# Side-chain swaps in a minibinder against a LAGLIDADG endonuclease

The target is a LAGLIDADG endonuclease from Haloarculaceae.

Target sequence: MTEQIDWRRAYIAGLVDNHAGVVVTIAKRAETSIGFGVQTECRIKLPAQESVDVLTAVSEEHDIAYRVKTNRDTTYDSYQFVTSRRGDVQEFLRLVQPYLTVRADAVELLCETIIPRLEAGDHRAKSSFLSLMQDIETFREQVGRANRSKYDLEFFENEWGMAPSD

Starting binder sequence: MYFYDDDGEYYEVSRALIRRILRAVREGAYLEDLYDIYRRYNGDSGNAFLAVKAVLDYFWLNNLIPDYFA

The predicted pose of the binder on its target:
């Protein structure tokens, strides 16, 4: 039995395709074994509370953790919906995945490859991290935004390939 | 000035540091360059990422800079 179309998921998919940051970030983390961590996030900035209400209602119905931030310093209202734990990002994006167009391939890669690899701990060892970086680079290309980070596959190959104590 | 991360932790960032970060943003700096700027003011700590993100997200929410993470 095919699930009935949910207008809210289609609405959110339009926001994800056009307005969301769907983000995989690498940052130094001294407490990890390789010194780097991987963060996921989905974030959407919106001008209207009514759009935020759709996002929060759907998220609460599915037990997805989120935060809403509000702007207090401009001429008009601005809201940011954010979900950031890997499981929450994955579940949120999977809900809207059937309705995506522009970002369908990027979201599939994130939800069905990158996040599962993070859950398996592939970011915790250098060799599996390099393999994971290939998926992250493909994701960055598919999401279509300029990469504002120096941390790419070549960086880590040089960083670790040159180290004498592998 | 205080900036908050997604978990509600806060970071006090001086106005001088804010200006330096925003100048670097206008000049097209990479995220890691911004982390280095933060560390020059505050020392080498594990929270440069979270603090810089909190600053950038604040100005993004206020429509003053583009989304640096997307």
């Amino acid at each position: 039995m095919t699930e009935q179309i949910d207008w809210r998921r289609a609405y959110i998919a339009g926001l994800v395709d056009n307005h969301a940051g769907v983000v995989v970030t690498i940052a130094k983390r001294a407490e990890t074994s390789i010194g780097f961590g991987v963060q996921t996030e989905c974030r959407i900035k919106l001008p209207a509370q009514e759009s935020v209400d759709v996002l929060t209602a759907v998220s609460e119905e599915h037990d997805i953790a989120y935060r809403v931030k509000t702007n207090r310093d401009t001429t008009y209202d601005s809201y940011q919906f954010v979900t950031s734990r890997r499981g929450d990002v994955q579940e949120f994006l999977r809900l809207v995945q059937p309705y995506l167009t522009v970002r369908a391939d990027a979201v599939e890669l994130l939800c069905e490859t990158i996040i599962p690899r993070l859950e398996a701990g592939d970011h915790r060892a250098k060799s599996s991290f390099l393999s994971l970086m290939q998926d992250i680079e493909t994701f960055r290309e598919q999401v279509g935004r300029a990469n504002r980070s120096k941390y790419d596959l070549e960086f880590f190959e040089n960083e670790w390939g040159m180290a004498p104590s592998d | 000035m205080y900036f908050y991360d997604d978990d509600g932790e806060y970071y006090e960032v001086s106005r001088a540091l804010i200006r330096r970060i925003l100048r670097a943003v206008r000049e097209g700096a990479y995220l890691e360059d911004l982390y280095d700027i933060y560390r020059r003011y505050n020392g080498d700590s594990g929270n440069a990422f979270l603090a810089v993100k909190a600053v950038l997200d604040y100005f993004w929410l206020n429509n003053l800079i583009p989304d640096y993470f997307a």

All structures and effects on binding described here are computed predictions, not measurements.

## Y68E

The Y68E variant's affinity is estimated to be lower than that of the starting binder, the initial working design. Binder Tyr68, in a loop, packs against target Arg148. Glutamate could in principle pair with arginine, but the variant cannot be placed reliably on the target, so the value of the lost ring is uncertain.

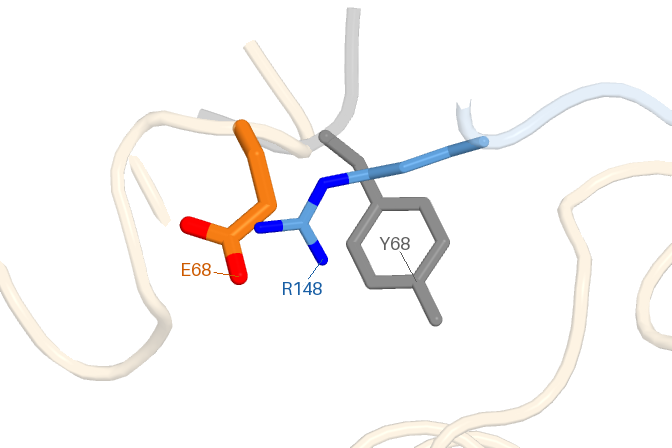
Y68E is laid onto the earlier pose beside target Arg148, with the old side chain gray, the new one orange and target residues blue. These views use one predicted model apiece and draw its polar contacts as dashes; some don't hold up in repeat predictions, and the text doesn't count them.

## W60Q+L61T

W60Q+L61T is predicted to hurt binding severely. In the binder's third helix, Trp60 rests on target Arg43, Lys45 and Gln80, while Leu61 touches Lys45, Lys69 to Asn71, Ser78 and Tyr79. No dependable binding mode emerges. Shrinking two neighboring hydrophobic side chains probably removes too much packing, although their shares cannot be separated.

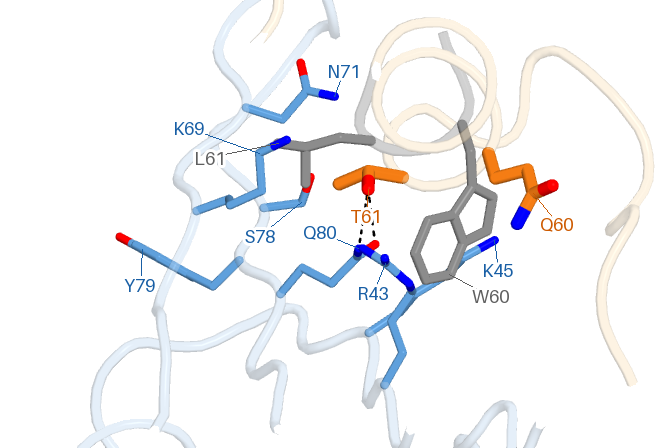
W60Q+L61T is shown with target Arg43, Lys45, Lys69, Asn71 and Ser78 to Gln80.

## L31I+N63R

Predicted affinity after L31I+N63R stands below that of the working design. Leu31, in the binder's second helix, packs on target Arg148 and shares a backbone hydrogen bond with it; binder loop residue Asn63 hydrogen-bonds to target Lys45. The variant's placement is uncertain. Branching near the backbone at position 31, or a positive charge beside that lysine, could be responsible.

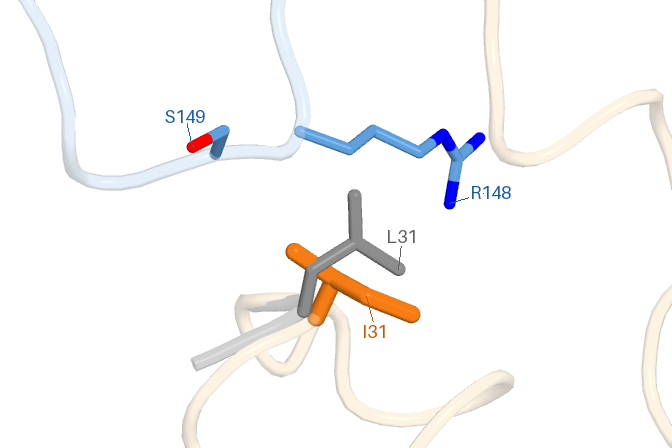
L31I is shown near target Arg148 and Ser149.

## Y30D+D57E

When Y30D+D57E is introduced, modelled binding declines sharply. Binder Tyr30, in a loop, lies against target Arg148 to Lys150, and Asp57, in the third helix, forms a salt bridge with target Arg43. No reliable complex is obtained. Aspartate cannot supply a ring's broad packing surface, but either swap may contribute.

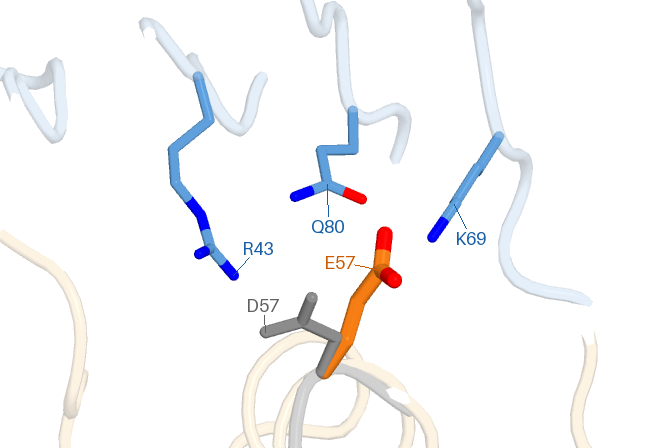
D57E is laid onto the earlier pose near target Arg43, Lys69 and Gln80.

## L61D

As a result of L61D, affinity is expected to fall. Binder Asp61 hydrogen-bonds to target Ser78 but gives up leucine's extensive packing. Binder Trp60 also leaves target Gln80, and binder Leu31 stops packing on target Arg148. A short, charged side chain appears to fill this site poorly.

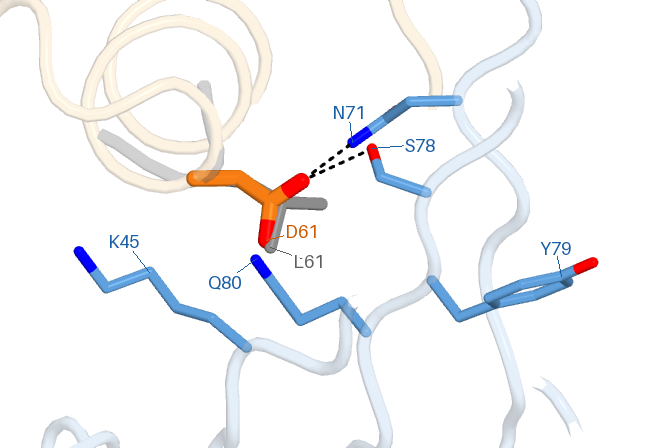
L61D is shown with the old binder laid onto the new pose, among target Lys45, Asn71 and Ser78 to Gln80.

## N62H+Y68W

The N62H+Y68W variant's affinity is estimated to be lower than the working design's. At the end of the binder's third helix, Asn62 touches target Thr74; histidine instead hydrogen-bonds to target Asn71 and packs on it and Asp73. Binder Trp68 keeps the contact with target Arg148. Elsewhere, binder Asp57 gains a salt bridge to target Lys69, while binder Asp33 loses one to target Lys150. These mixed changes offer no clear explanation.

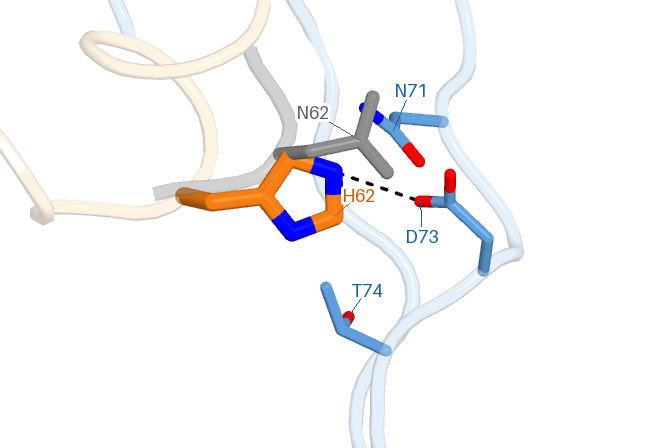
N62H is shown with target Asn71, Asp73 and Thr74.

## D57E

On its own, D57E is predicted to hurt binding. The longer binder side chain trades the salt bridge with target Arg43 for one with Lys69 and hydrogen-bonds to Gln80, yet remains near the target's negative Glu41. The added contacts do not account for the decline; extending the acid may simply position its charge less well.

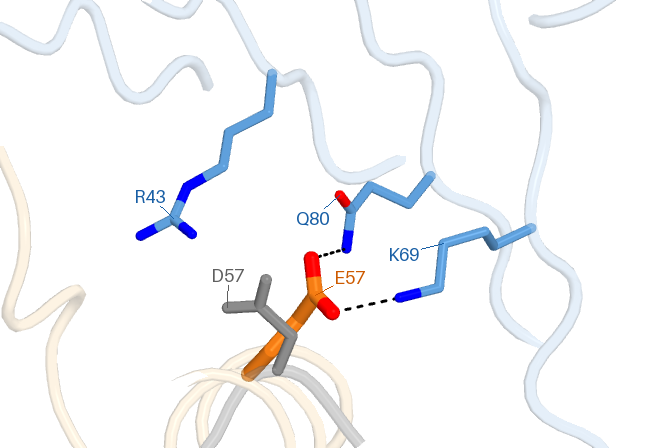
D57E is shown with target Arg43, Lys69 and Gln80.

## Y30M+K53T

Computed affinity after Y30M+K53T stands below that of the working design. The swaps remove the binder's ring from target Arg148 to Lys150, along with Lys53 of its third helix, which pairs with target Glu41 despite lying near Arg43. The binding mode is unresolved, and either the lost packing or the lost salt bridge could matter.

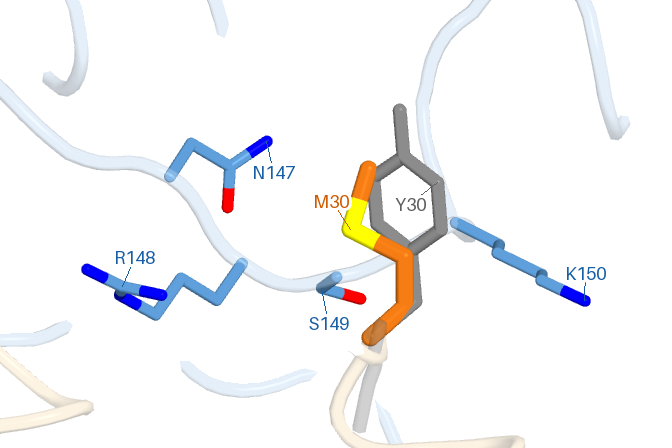
Y30M is shown beside target Asn147 to Lys150.

## Y4E+L61Q

When Y4E+L61Q is introduced, predicted binding improves, and this variant becomes the working design. Tyr4, in the binder's first strand, only grazes target Lys69. Glu4 packs on that lysine, makes a backbone hydrogen bond with it and forms a salt bridge with target Arg67. Binder Gln61 packs on target Ser78 to Gln80, a smaller patch than leucine covers, but its amide hydrogen-bonds to both Ser78 and Gln80. Both swaps plausibly suit this polar surface, and neither can be credited alone.

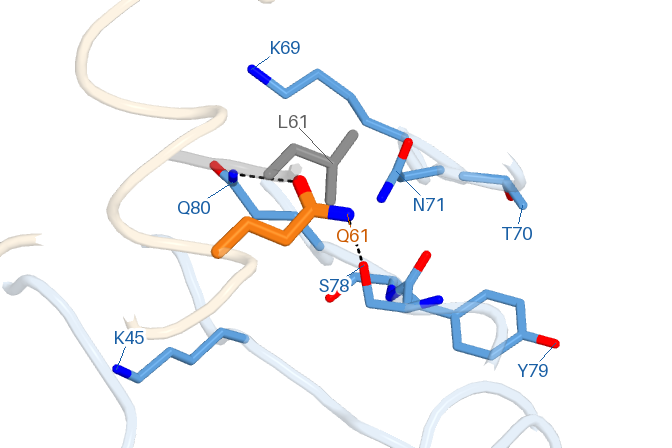
L61Q is shown among target Lys45, Lys69 to Asn71 and Ser78 to Gln80.

## Q61I

As a result of Q61I, much of the predicted affinity is lost. Binder Ile61 still touches target Ser78 and Gln80, but the hydrogen bonds and the packing on Tyr79 disappear. Binder Glu4 and Trp60 also lose some packing. Taken with L61D, this suggests that position 61 benefits from both reach and a neutral polar tip.

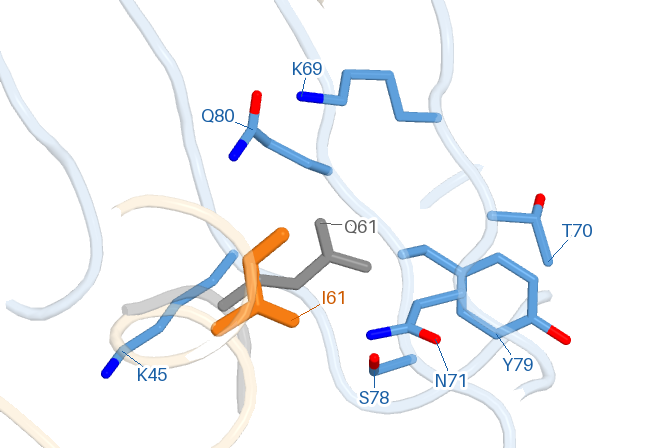
Q61I is shown among target Lys45, Lys69 to Asn71 and Ser78 to Gln80.

## D6E+G8V

The D6E+G8V variant's affinity is estimated to be lower than the working design's. Binder loop residue Asp6 forms a salt bridge with target Lys69, makes a backbone hydrogen bond with Arg67 and packs on Val82. Glu6 retains only the unfavorable proximity to target Glu41. In the binder's second strand, Gly8 skims target Arg67, whereas Val8 makes no lasting contact. Binder Glu4 also loses its salt bridge, so one or both swaps may disturb this acidic segment.

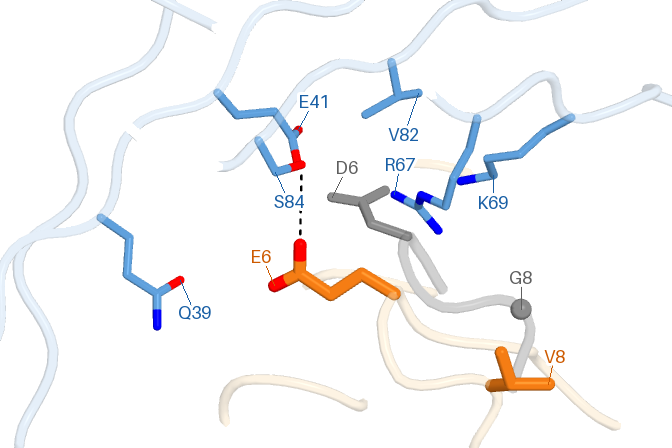
D6E+G8V is shown near target Glu41, Arg67, Lys69 and Val82.

## D57S+F69Y

D57S+F69Y is predicted to help binding, and both swaps are carried forward. Binder Ser57 gives up aspartate's salt bridges to target Arg43 and Lys69, but hydrogen-bonds to Lys69 and Gln80 and removes a negative charge near Glu41. Binder Asp6 now pairs with target Arg43. In the binder's last loop, Phe69 rests on target Val23 and Arg43, whereas Tyr69 packs on Arg148, and binder Tyr68 moves from Arg148 toward target Gly21. Relief of repulsion, the rearranged loop or both may underlie the gain.

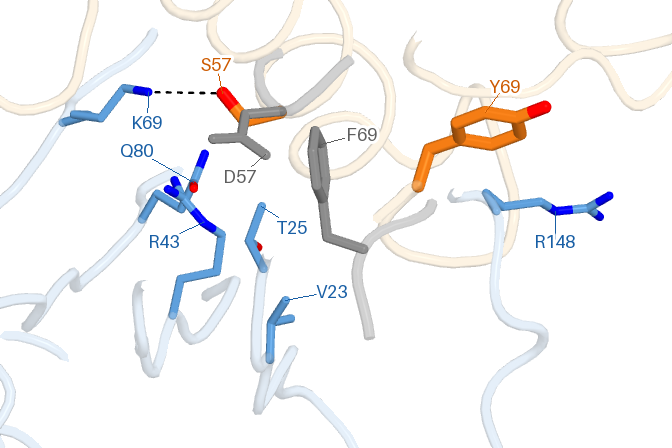
D57S+F69Y is shown with target Val23, Arg43, Lys69, Gln80 and Arg148.

## Y68E

Predicted affinity after Y68E stands above that of the working design, and the swap is kept. Here binder Tyr68 packs on target Gly21, Val23 and Arg43 and hydrogen-bonds to Glu41 and Arg43. Glu68 instead lies against target Arg145 and shares a backbone hydrogen bond with Arg148, while binder Ser57 gains hydrogen bonds to target Arg43 and Gln80.

The same swap lowers predicted affinity in the starting binder. One possible reason for the reversal is that binder Tyr69 now covers target Arg148, freeing position 68 to place an acid beside this basic loop.

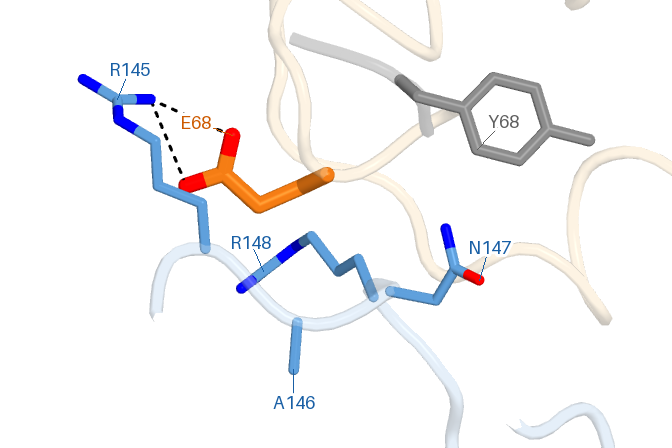
Y68E is shown with the old binder laid onto the new pose, beside target Arg145 to Arg148.

## Y30R+E68K

When Y30R+E68K is introduced, modelled binding declines steeply, and no trustworthy pose remains. The swaps replace binder Tyr30 and Glu68 with positive residues facing a target loop that carries Arg145, Arg148 and Lys150. Repulsion is a likely cause, perhaps compounded by loss of the tyrosine's packing.

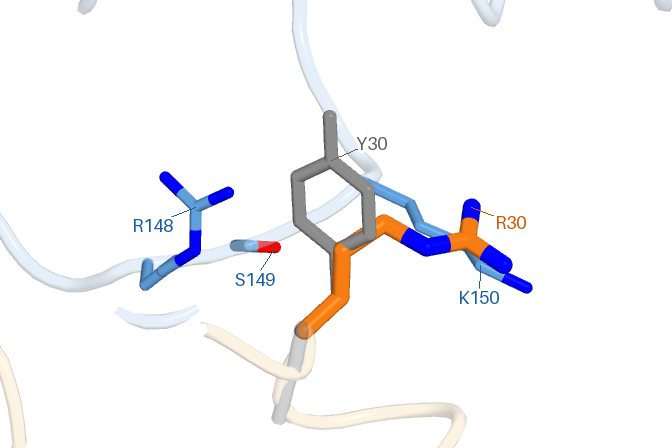
Y30R is laid onto the earlier pose beside target Arg148 to Lys150.

## A29K+E68Y

As a result of A29K+E68Y, expected affinity drops greatly. Binder loop residue 29 hardly reaches target Arg148 as either alanine or lysine, and the restored Tyr68 holds none of glutamate's contacts. The binder shifts, forming new salt bridges to target Arg85 and Lys150 but losing the one between its Asp6 and target Arg43. Reversing the favorable Y68E probably contributes, and the lysine may add repulsion.

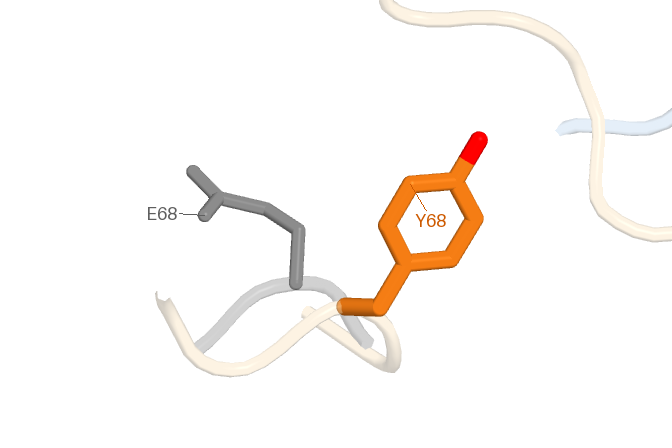
E68Y is shown with the old binder laid onto the new pose, with no target residue close enough to be drawn.

## D5Q+S57Q

The D5Q+S57Q variant's affinity is estimated to be close to that of the working design, which stays unchanged. Position 5, in the binder's first strand, is peripheral with either residue. Binder Gln57 keeps a hydrogen bond to target Arg43 and the backbone bond with Gln80, and adds packing on Arg43, but loses serine's side-chain bonds to Lys69 and Gln80. Position 57 seems to tolerate neutral polar residues of different lengths.

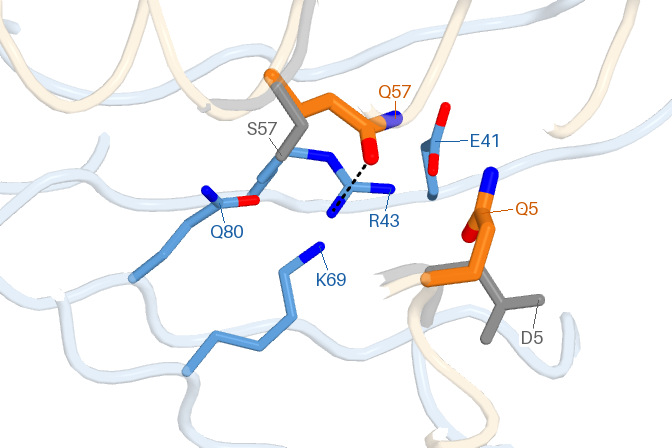
D5Q+S57Q is shown near target Glu41, Arg43, Lys69 and Gln80.

## The resulting design

The best design carries Y4E+D57S+L61Q+Y68E+F69Y. Its interface is modelled with confidence, and it is predicted to bind far better than the starting binder.

Final binder sequence: MYFEDDDGEYYEVSRALIRRILRAVREGAYLEDLYDIYRRYNGDSGNAFLAVKAVLSYFWQNNLIPDEYA

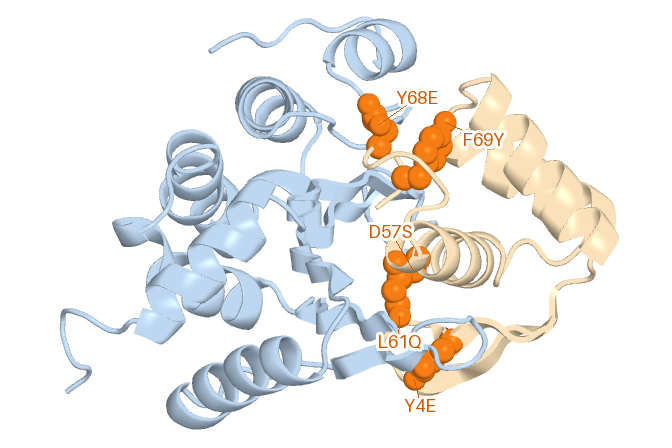
The final complex is shown with the target pale blue, the binder pale orange and the side chains that differ from the start as orange spheres.

## What the target wants from a binder

Against the target's strands, the predictions favor a helix that combines packing with neutral hydrogen-bonding groups. Binder Trp60 covers target Arg43 to Lys45, Gln61 bonds to target Ser78 and Gln80, and serine or glutamine suits position 57, near target Glu41 and Arg43. Binder Glu4 and Asp6 complement target Arg67, Lys69 and Arg43. Binder Phe49 adds packing and Lys53 pairs with target Glu41, though neither is tested alone.

Against the target's basic loop, Arg145 to Tyr151, the favored binder presents Tyr30, Leu31 and Tyr69 for packing, together with acidic Glu32, Asp33 and Glu68. The benefit of Glu68 depends on the rest of the design.

The predictions argue against aspartate or isoleucine at binder position 61 and glutamate at 57. With less certainty, because the swaps are paired, they also disfavor replacing Tyr30 or Trp60, lengthening Asp6, and adding positive charge opposite the target's arginines and lysines.